Biochemist: A lone cysteine sits among the leucines and valines of this largely helical site on a bacterial transcriptional regulator. The target sequence is: MLRRRKNKTPPLPPLCPLTECMRLLGGAWTANIVWRLSGDPRRFSELRSDIPRISAKVLSAKLRALEENGVLTRHAVASSPPSVEYALTPLGRELLPVIDTIVQVGMKLQRMQAAMPRSAPGSPRRPRAPATHRT

The starting design is a 63-residue minibinder: SSEEILRELIEQLVELLEWMIENRQISPEVEEYFREIKRAVDEGDLERAREILQEMVEYIESQ

Structure prediction before any mutation:
Amino acid sequence: MLRRRKNKTPPLPPLCPLTECMRLLGGAWTANIVWRLSGDPRRFSELRSDIPRISAKVLSAKLRALEENGVLTRHAVASSPPSVEYALTPLGRELLPVIDTIVQVGMKLQRMQAAMPRSAPGSPRRPRAPATHRT
Amino acid sequence: SSEEILRELIEQLVELLEWMIENRQISPEVEEYFREIKRAVDEGDLERAREILQEMVEYIESQ
Repeated sequence: MLRRRKNKTPPLPPLCPLTECMRLLGGAWTANIVWRLSGDPRRFSELRSDIPRISAKVLSAKLRALEENGVLTRHAVASSPPSVEYALTPLGRELLPVIDTIVQVGMKLQRMQAAMPRSAPGSPRRPRAPATHRT
Repeated sequence: SSEEILRELIEQLVELLEWMIENRQISPEVEEYFREIKRAVDEGDLERAREILQEMVEYIESQ
């Protein structure tokens, strides 16, 4: 895989086609972060609260990568205590139709799974003894 | 199955999002593909959505 593939169609390497490389990147956090920034700017702690189960380490790394790629900006807010807010750039806002598509497909899948549970819950054996103490 | 198609769509759309960010490439054609995929999914035409996604991937890879 070429580090800078944009100059020409990247060859499809035997082990890393474009779609497989994108799958390995784990983009669920990225989509969630961009979506949460679609409204007003958000602070780091607000994004952590908005995105279930994301660790501070992962969120920090993703925000840095998105800033480096021009998707969002970080700016200091004159507050007490001082804080930092993140906001989408114009490029980041151009990703919102893409994010909306992902969210809508995901919501449809979620509704379908809730409507048709395939696995039986599992029949537990009775935990109780047959007789409590006597006939 | 409809569930399998939706999972495939999500995975590939997420992968394309990451790729577009890293390459800073969002074009009117790619945006239109995403709108068409959303429309097909909203209409329940999941096979059409899969076909459109495949066309988009081929378009992107040909650039």

How are its mutants judged?

Structural biologist: Every structure and outcome here is computed rather than measured. Each mutant is compared with the parent, meaning the best binder so far, and only an improvement is carried forward.

Biochemist: Is Trp19Phe/Val41Ile expected to increase the binder's affinity for the target?

Structural biologist: Yes, an increase is expected, making this the parent. In helix 2, position 41 trades target Val105 and Lys108 for Gln104, while position 19 in helix 1 has no steady contact either way. The pose shifts, bringing binder Leu13 against target Thr101 and binder Phe34 against target Pro97. Neither substitution can take sole credit.

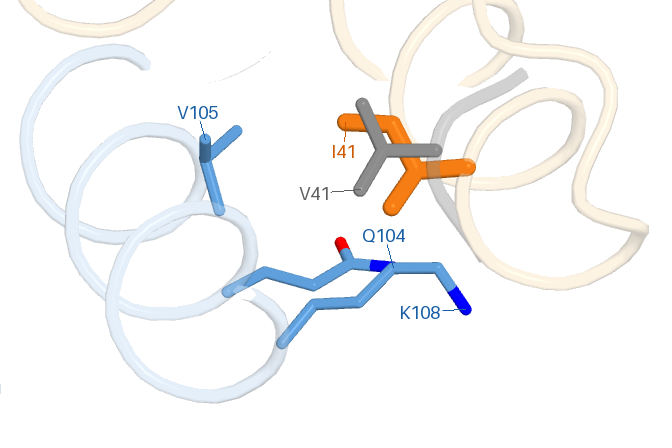
Val41Ile is shown with the old side chain gray, the new one orange, and target Gln104, Val105 and Lys108 blue. In every panel, a dashed line is a polar contact in that particular model; some don't hold up in repeat predictions, and the text doesn't count them.

Biochemist: Would Leu6Ile/Val14Gly make the binder better?

Structural biologist: Probably not; it looks far worse, with no reliable placement on the target. In the parent's helix 1, Leu6 meets target Val105, Lys108 and Leu109, and binder Val14 meets target Leu25 and Ala28. Glycine may cost both packing and helix stability.

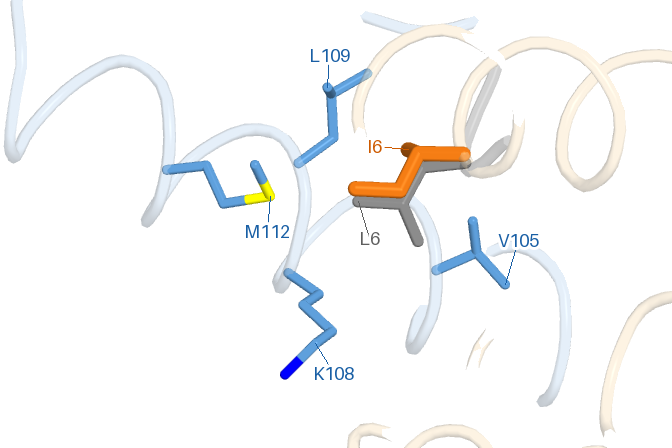
Leu6Ile is overlaid on the parent's pose beside target Val105, Lys108, Leu109 and Met112.

Biochemist: Tighter or looser binding after Ser2Val/Glu18Tyr?

Structural biologist: Much looser, by prediction, and the pose is uncertain. The parent's Ser2 touches target Met112, and its Glu18 hydrogen-bonds to target Thr30. A bulky ring might disrupt that bond, though the valine could also contribute.

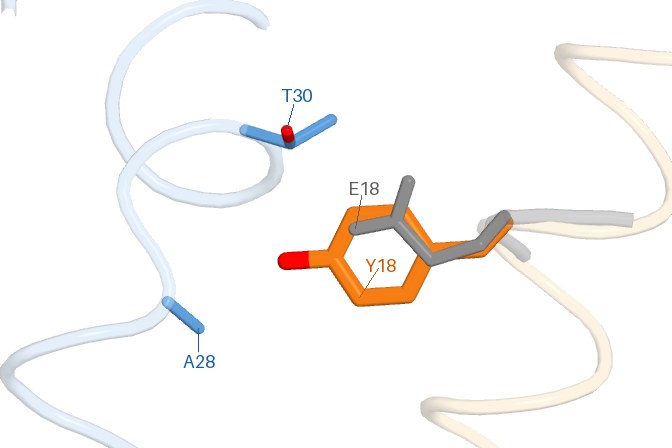
Glu18Tyr appears with target Ala28 and Thr30.

Biochemist: Is Phe34Trp expected to raise affinity?

Structural biologist: No; a large decrease is expected. This helix 2 ring keeps target Val98 and Thr101 but loses Pro97, and binder Lys38 comes off target Thr101. The larger indole probably fits this surface poorly.

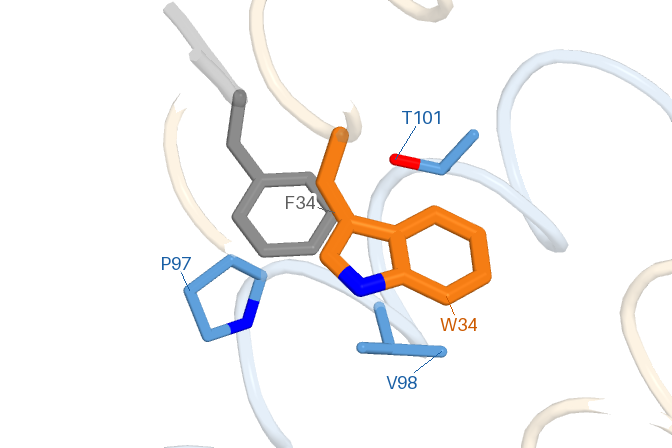
Phe34Trp appears with target Pro97, Val98 and Thr101.

Biochemist: Would Ile21Met/Arg24Tyr improve the binder?

Structural biologist: Probably not; it looks much worse, and no convincing complex emerges. The parent's Ile21 nestles among target Leu66, Asn69, Val71 and Leu95, while its loop residue Arg24 hydrogen-bonds to the backbone of target Glu68 and Asn69. Tyrosine is unlikely to reproduce those bonds, and flexible methionine may pack less neatly.

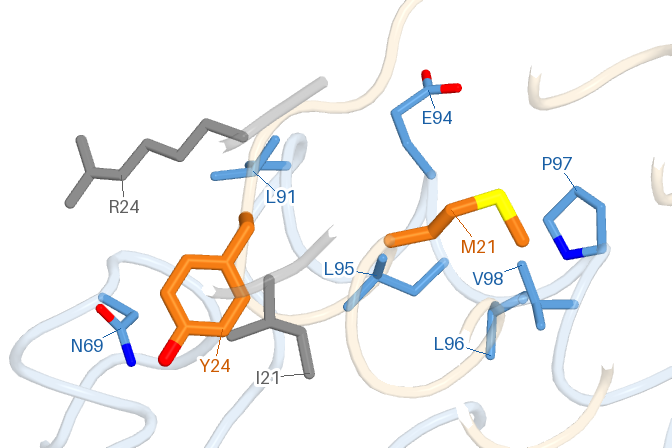
Ile21Met/Arg24Tyr is overlaid on the parent's pose near target Asn69, Leu91, Glu94 and Leu95.

Biochemist: Tighter or looser after Ile10Val/Leu17Asn?

Structural biologist: Far looser is the prediction, without a dependable pose. Both positions line helix 1: binder Ile10 lies against target Cys21, Leu25 and Val105, and binder Leu17 against target Ala31, Leu95, Val98 and Ile99. Burying a polar amide there is probably costly, and valine offers less surface than isoleucine.

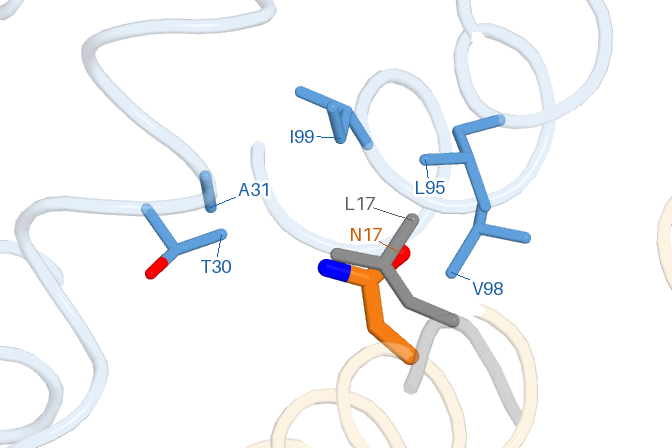
Leu17Asn is shown among target Thr30, Ala31, Leu95, Val98 and Ile99.

Biochemist: Is Ile37Ala expected to increase affinity?

Structural biologist: Yes, an increase is expected, and this becomes the parent. In helix 2, Ile37 only grazes target Thr101, and alanine makes no lasting contact. Elsewhere, binder Leu6, Leu16 and Ile41 gain target Met112, Val98 and Val105 respectively, although binder Lys38 loses its salt bridge to target Asp100. Removing bulk may let the helices settle differently.

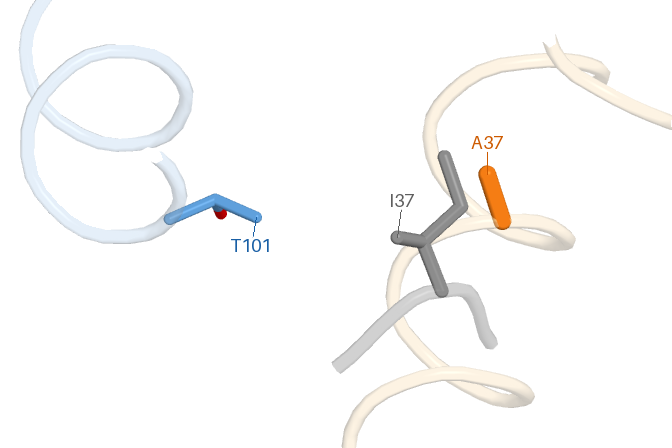
Ile37Ala appears beside target Thr101.

Biochemist: Would Ile21Val/Phe34Leu make a better binder?

Structural biologist: Probably not; it looks worse. Both smaller side chains keep their partners, but binder Ile10 loses target Leu25 and binder Ile41 loses target Val105. Other contacts form, so the explanation is unclear; perhaps the same spaces are filled less completely.

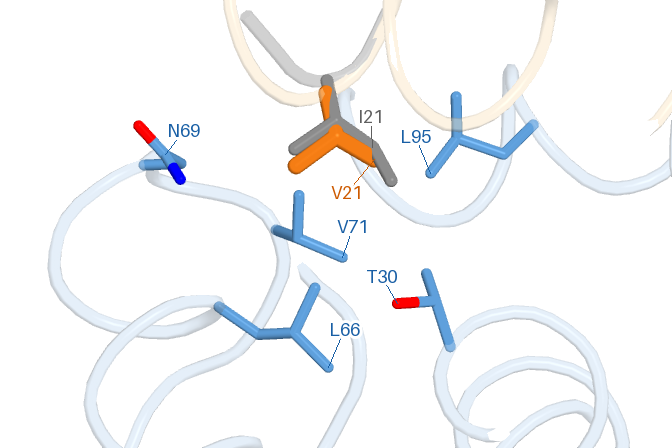
Ile21Val is shown among target Thr30, Leu66, Asn69, Val71 and Leu95.

Biochemist: Tighter or looser with Ile10Tyr?

Structural biologist: Much looser, as modelled. Position 10 gives up target Cys21, Leu25 and Val105 and touches only Ile102. The space beside the cysteine seems ill suited to a large ring with a polar tip.

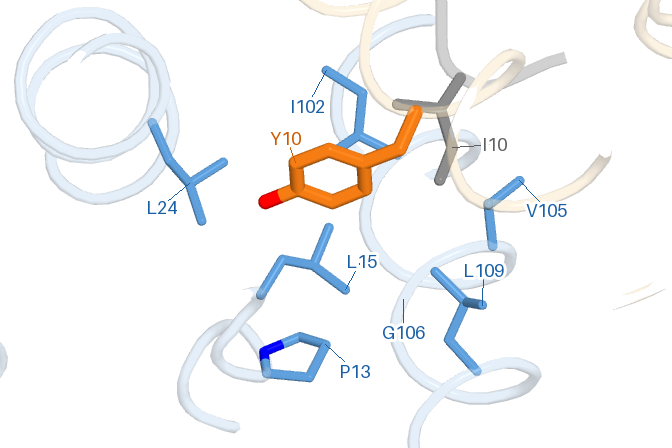
Ile10Tyr is shown with target residues including Leu24, Ile102, Val105 and Leu109.

Biochemist: Should we expect higher affinity from Phe34Gln/Asp42Thr?

Structural biologist: No; a large decrease is expected. Glutamine keeps target Val98 and hydrogen-bonds to Thr101, but loses the ring's packing against Pro97 and Thr101. Binder position 42, also in helix 2, retains its hydrogen bond to target Gln104. That suggests the missing ring matters more, without proving it.

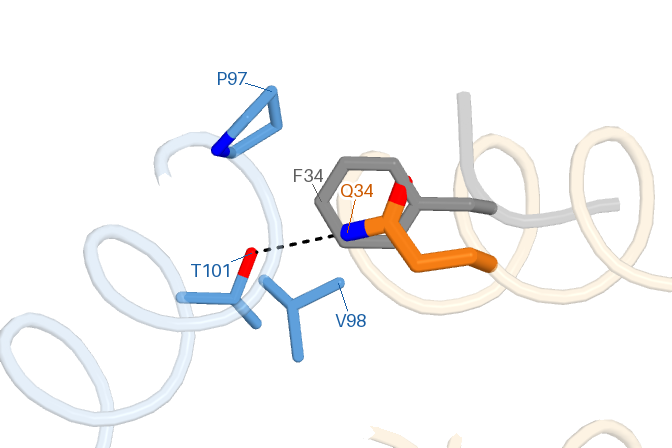
Phe34Gln appears with target Pro97, Val98 and Thr101.

Biochemist: Would Ser2Asn/Arg24Gly make the binder better?

Structural biologist: Probably not; it looks far worse and cannot be placed with confidence. Glycine removes the side chain that bonds to the backbone of target Glu68 and Asn69 and rests against Leu91, possibly unfastening the loop. Asparagine might also disturb the serine's contact with target Met112.

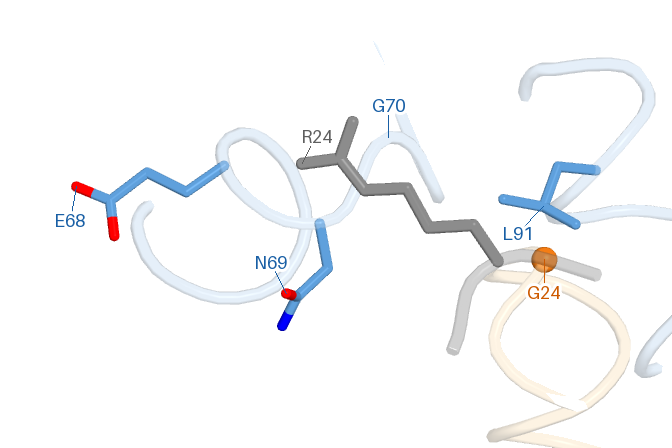
Arg24Gly is overlaid on the parent's pose beside target Glu68, Asn69, Gly70 and Leu91.

Biochemist: Tighter or looser after Leu13Ile/Leu17Asp?

Structural biologist: Far looser in the prediction, with no trustworthy pose. The parent's Leu13, a helical turn from Leu17, covers target Val98, Thr101 and Ile102. Its new branching may matter, but the likelier problem is aspartate's charge facing nonpolar target Ala31, Leu95, Val98 and Ile99.

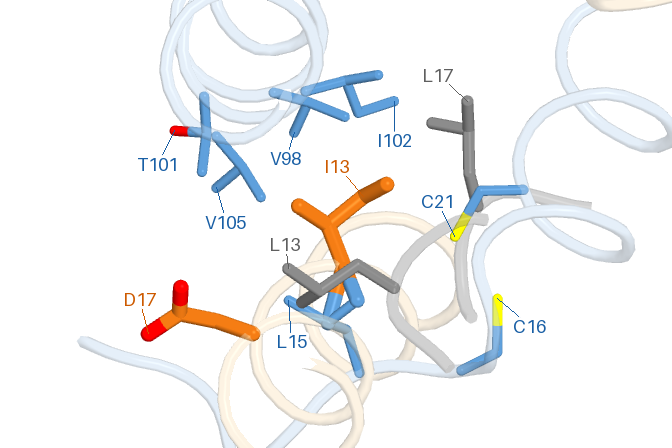
Leu13Ile/Leu17Asp is shown with target Cys21, Val98, Thr101 and Ile102.

Biochemist: Is Asp42Tyr expected to strengthen binding?

Structural biologist: No; a large decrease is expected. The hydrogen bond to target Gln104 gives way to simple packing, and binder Ile10 loses target Leu25. A short polar side chain seems to suit that glutamine better than a ring does.

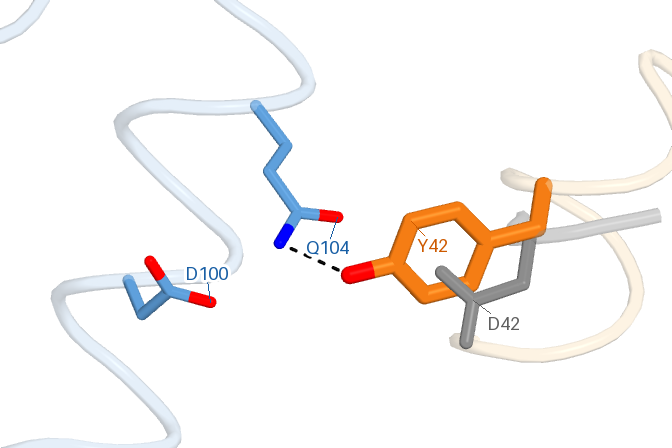
Asp42Tyr appears with target Asp100 and Gln104.

Biochemist: Would Leu9Ile improve the binder?

Structural biologist: Probably not; it looks about the same, so the parent stays. This helix 1 position goes from brushing target Val105 to resting against it, while binder Ile21 loses target Leu66. The two changes may cancel.

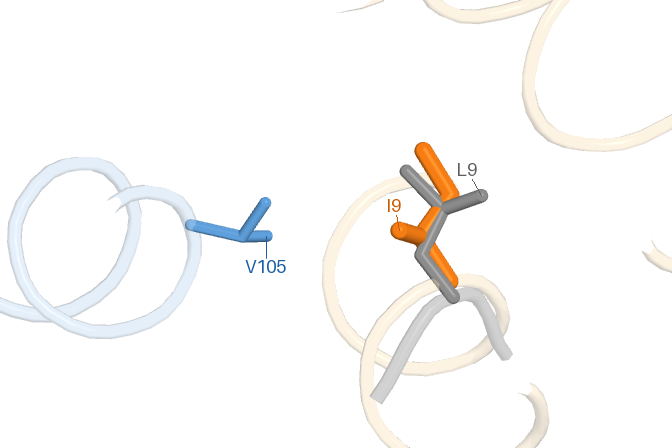
Leu9Ile appears beside target Val105.

Biochemist: Tighter or looser with Leu9Gln/Lys38Glu?

Structural biologist: Predicted binding is much looser, and the pose is unresolved. The parent's Leu9 and Lys38 only skim target Val105 and Thr101 respectively, so contacts explain little. Glutamine might destabilize the binder's fold, or glutamate might repel target Asp100.

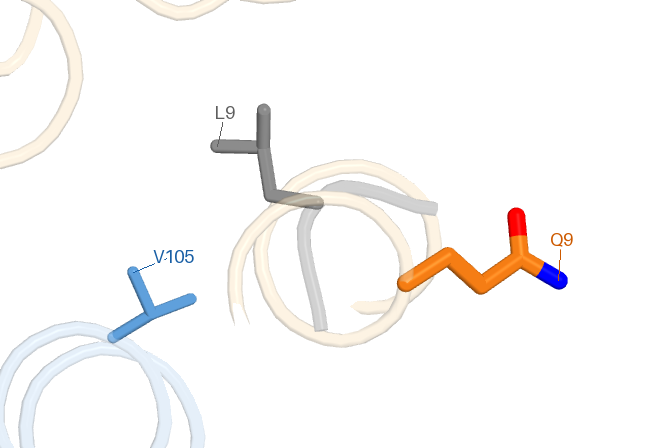
Leu9Gln is overlaid on the parent's pose beside target Val105.

Biochemist: Is Ile10Met/Ile21Leu expected to increase affinity?

Structural biologist: No; a decrease is expected. Methionine keeps target Cys21 and Val105 and swaps Leu25 for Ile102. Leucine leaves target Leu66, Val71 and Leu95 for Thr30, with a backbone hydrogen bond to Asn69. Both remain hydrophobic, so shape is the likely issue.

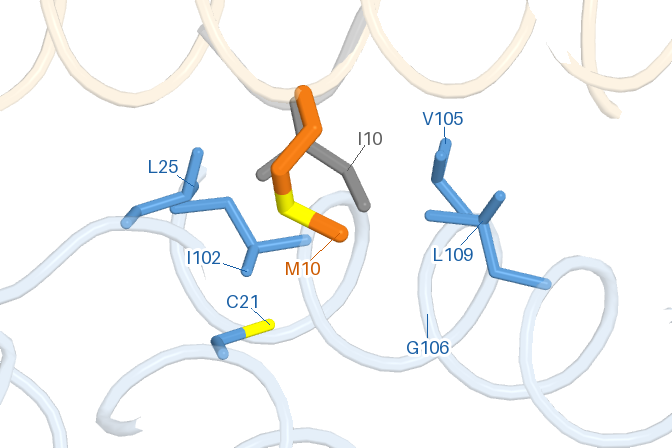
Ile10Met is shown among target Cys21, Leu25, Ile102 and Val105.

Biochemist: Would Ile10Thr/Leu13Arg make the binder better?

Structural biologist: Probably not; it looks far worse, with no credible docking. Threonine brings a hydroxyl to the patch around target Cys21, and arginine brings charge where leucine covers target Val98 and Ile102. Either could be costly to bury.

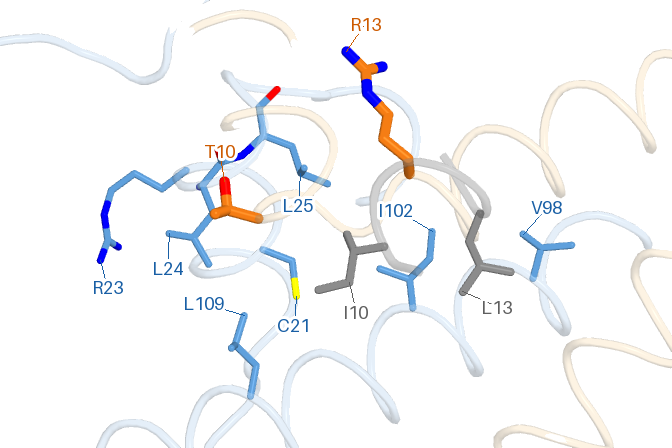
Ile10Thr/Leu13Arg is overlaid on the parent's pose near target Cys21, Leu25, Val98 and Ile102.

Biochemist: Tighter or looser after Leu6Ile/Glu31Val?

Structural biologist: Tighter, by prediction, and this becomes the parent. In helix 2, Val31 reaches target Val98, whereas glutamate has no steady partner. Binder position 6 keeps target Leu109 and Met112 but releases Val105 and Lys108, and binder Glu18 gains a hydrogen bond to target Thr30. Extending the nonpolar face plausibly helps, though neither substitution is tested alone.

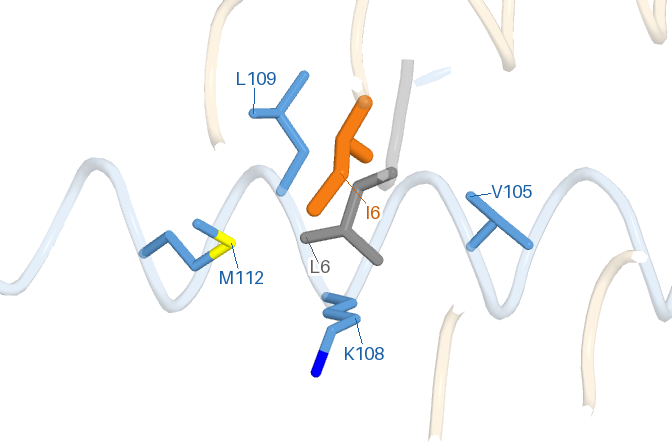
Leu6Ile appears with target Val105, Lys108, Leu109 and Met112.

Biochemist: Is Ile10Phe/Ile26Leu expected to raise affinity?

Structural biologist: No; a large decrease is expected. Phenylalanine keeps target Val105 but exchanges Cys21 and Leu109 for Leu18, Ile102 and Gly106. In the binder's loop, position 26 trades target Leu95 for Glu94, and binder Glu18 loses a salt bridge to target Lys62. As with tyrosine, the ring may be too bulky, although the loop change could share the blame.

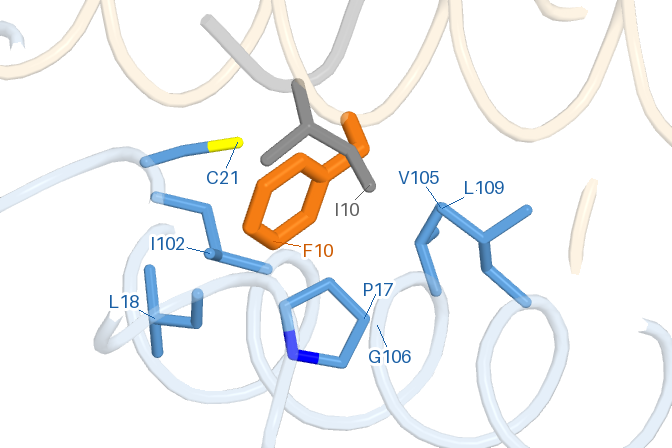
Ile10Phe is shown among target Leu18, Cys21, Ile102, Val105, Gly106 and Leu109.

Biochemist: Which design comes out best overall?

Structural biologist: The one carrying Leu6Ile/Trp19Phe/Glu31Val/Ile37Ala/Val41Ile, which is predicted to be far better than the start and has a confidently modelled interface. Its sequence is: SSEEIIRELIEQLVELLEFMIENRQISPEVVEYFREAKRAIDEGDLERAREILQEMVEYIESQ

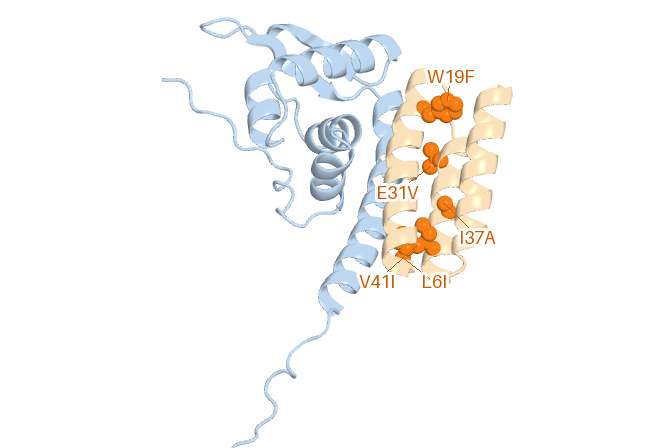
The whole final complex shows the target pale blue, the binder pale orange, and side chains that differ from the start as orange spheres.

Biochemist: So what does this target want from a binder?

Structural biologist: The predictions favor a closely fitted aliphatic stripe along helix 1. That means binder Ile6 against target Leu109 and Met112, Ile10 beside target Cys21 and Val105, Leu13 on target Ile102, Leu17 among target Ala31, Leu95 and Ile99, and Ile21 against target Leu66 and Leu95. On helix 2 they favor Val31 and Phe34 over target Val98, Ile41 near target Val105, and a small residue at 37.

Around that core, they favor keeping polar partners: binder Glu18 for target Thr30 and Lys62, binder Arg24 for target Asn69, and aspartate over tyrosine at binder position 42.

They argue against rings at binder position 10, polar or charged groups at 10, 13 and 17, glycine at 14 or 24, and replacing Phe34. Much of that rests on paired substitutions. The clearest predicted lessons come from single ones: extra bulk at 10, 34 or 42 hurts badly, while trimming 37 helps.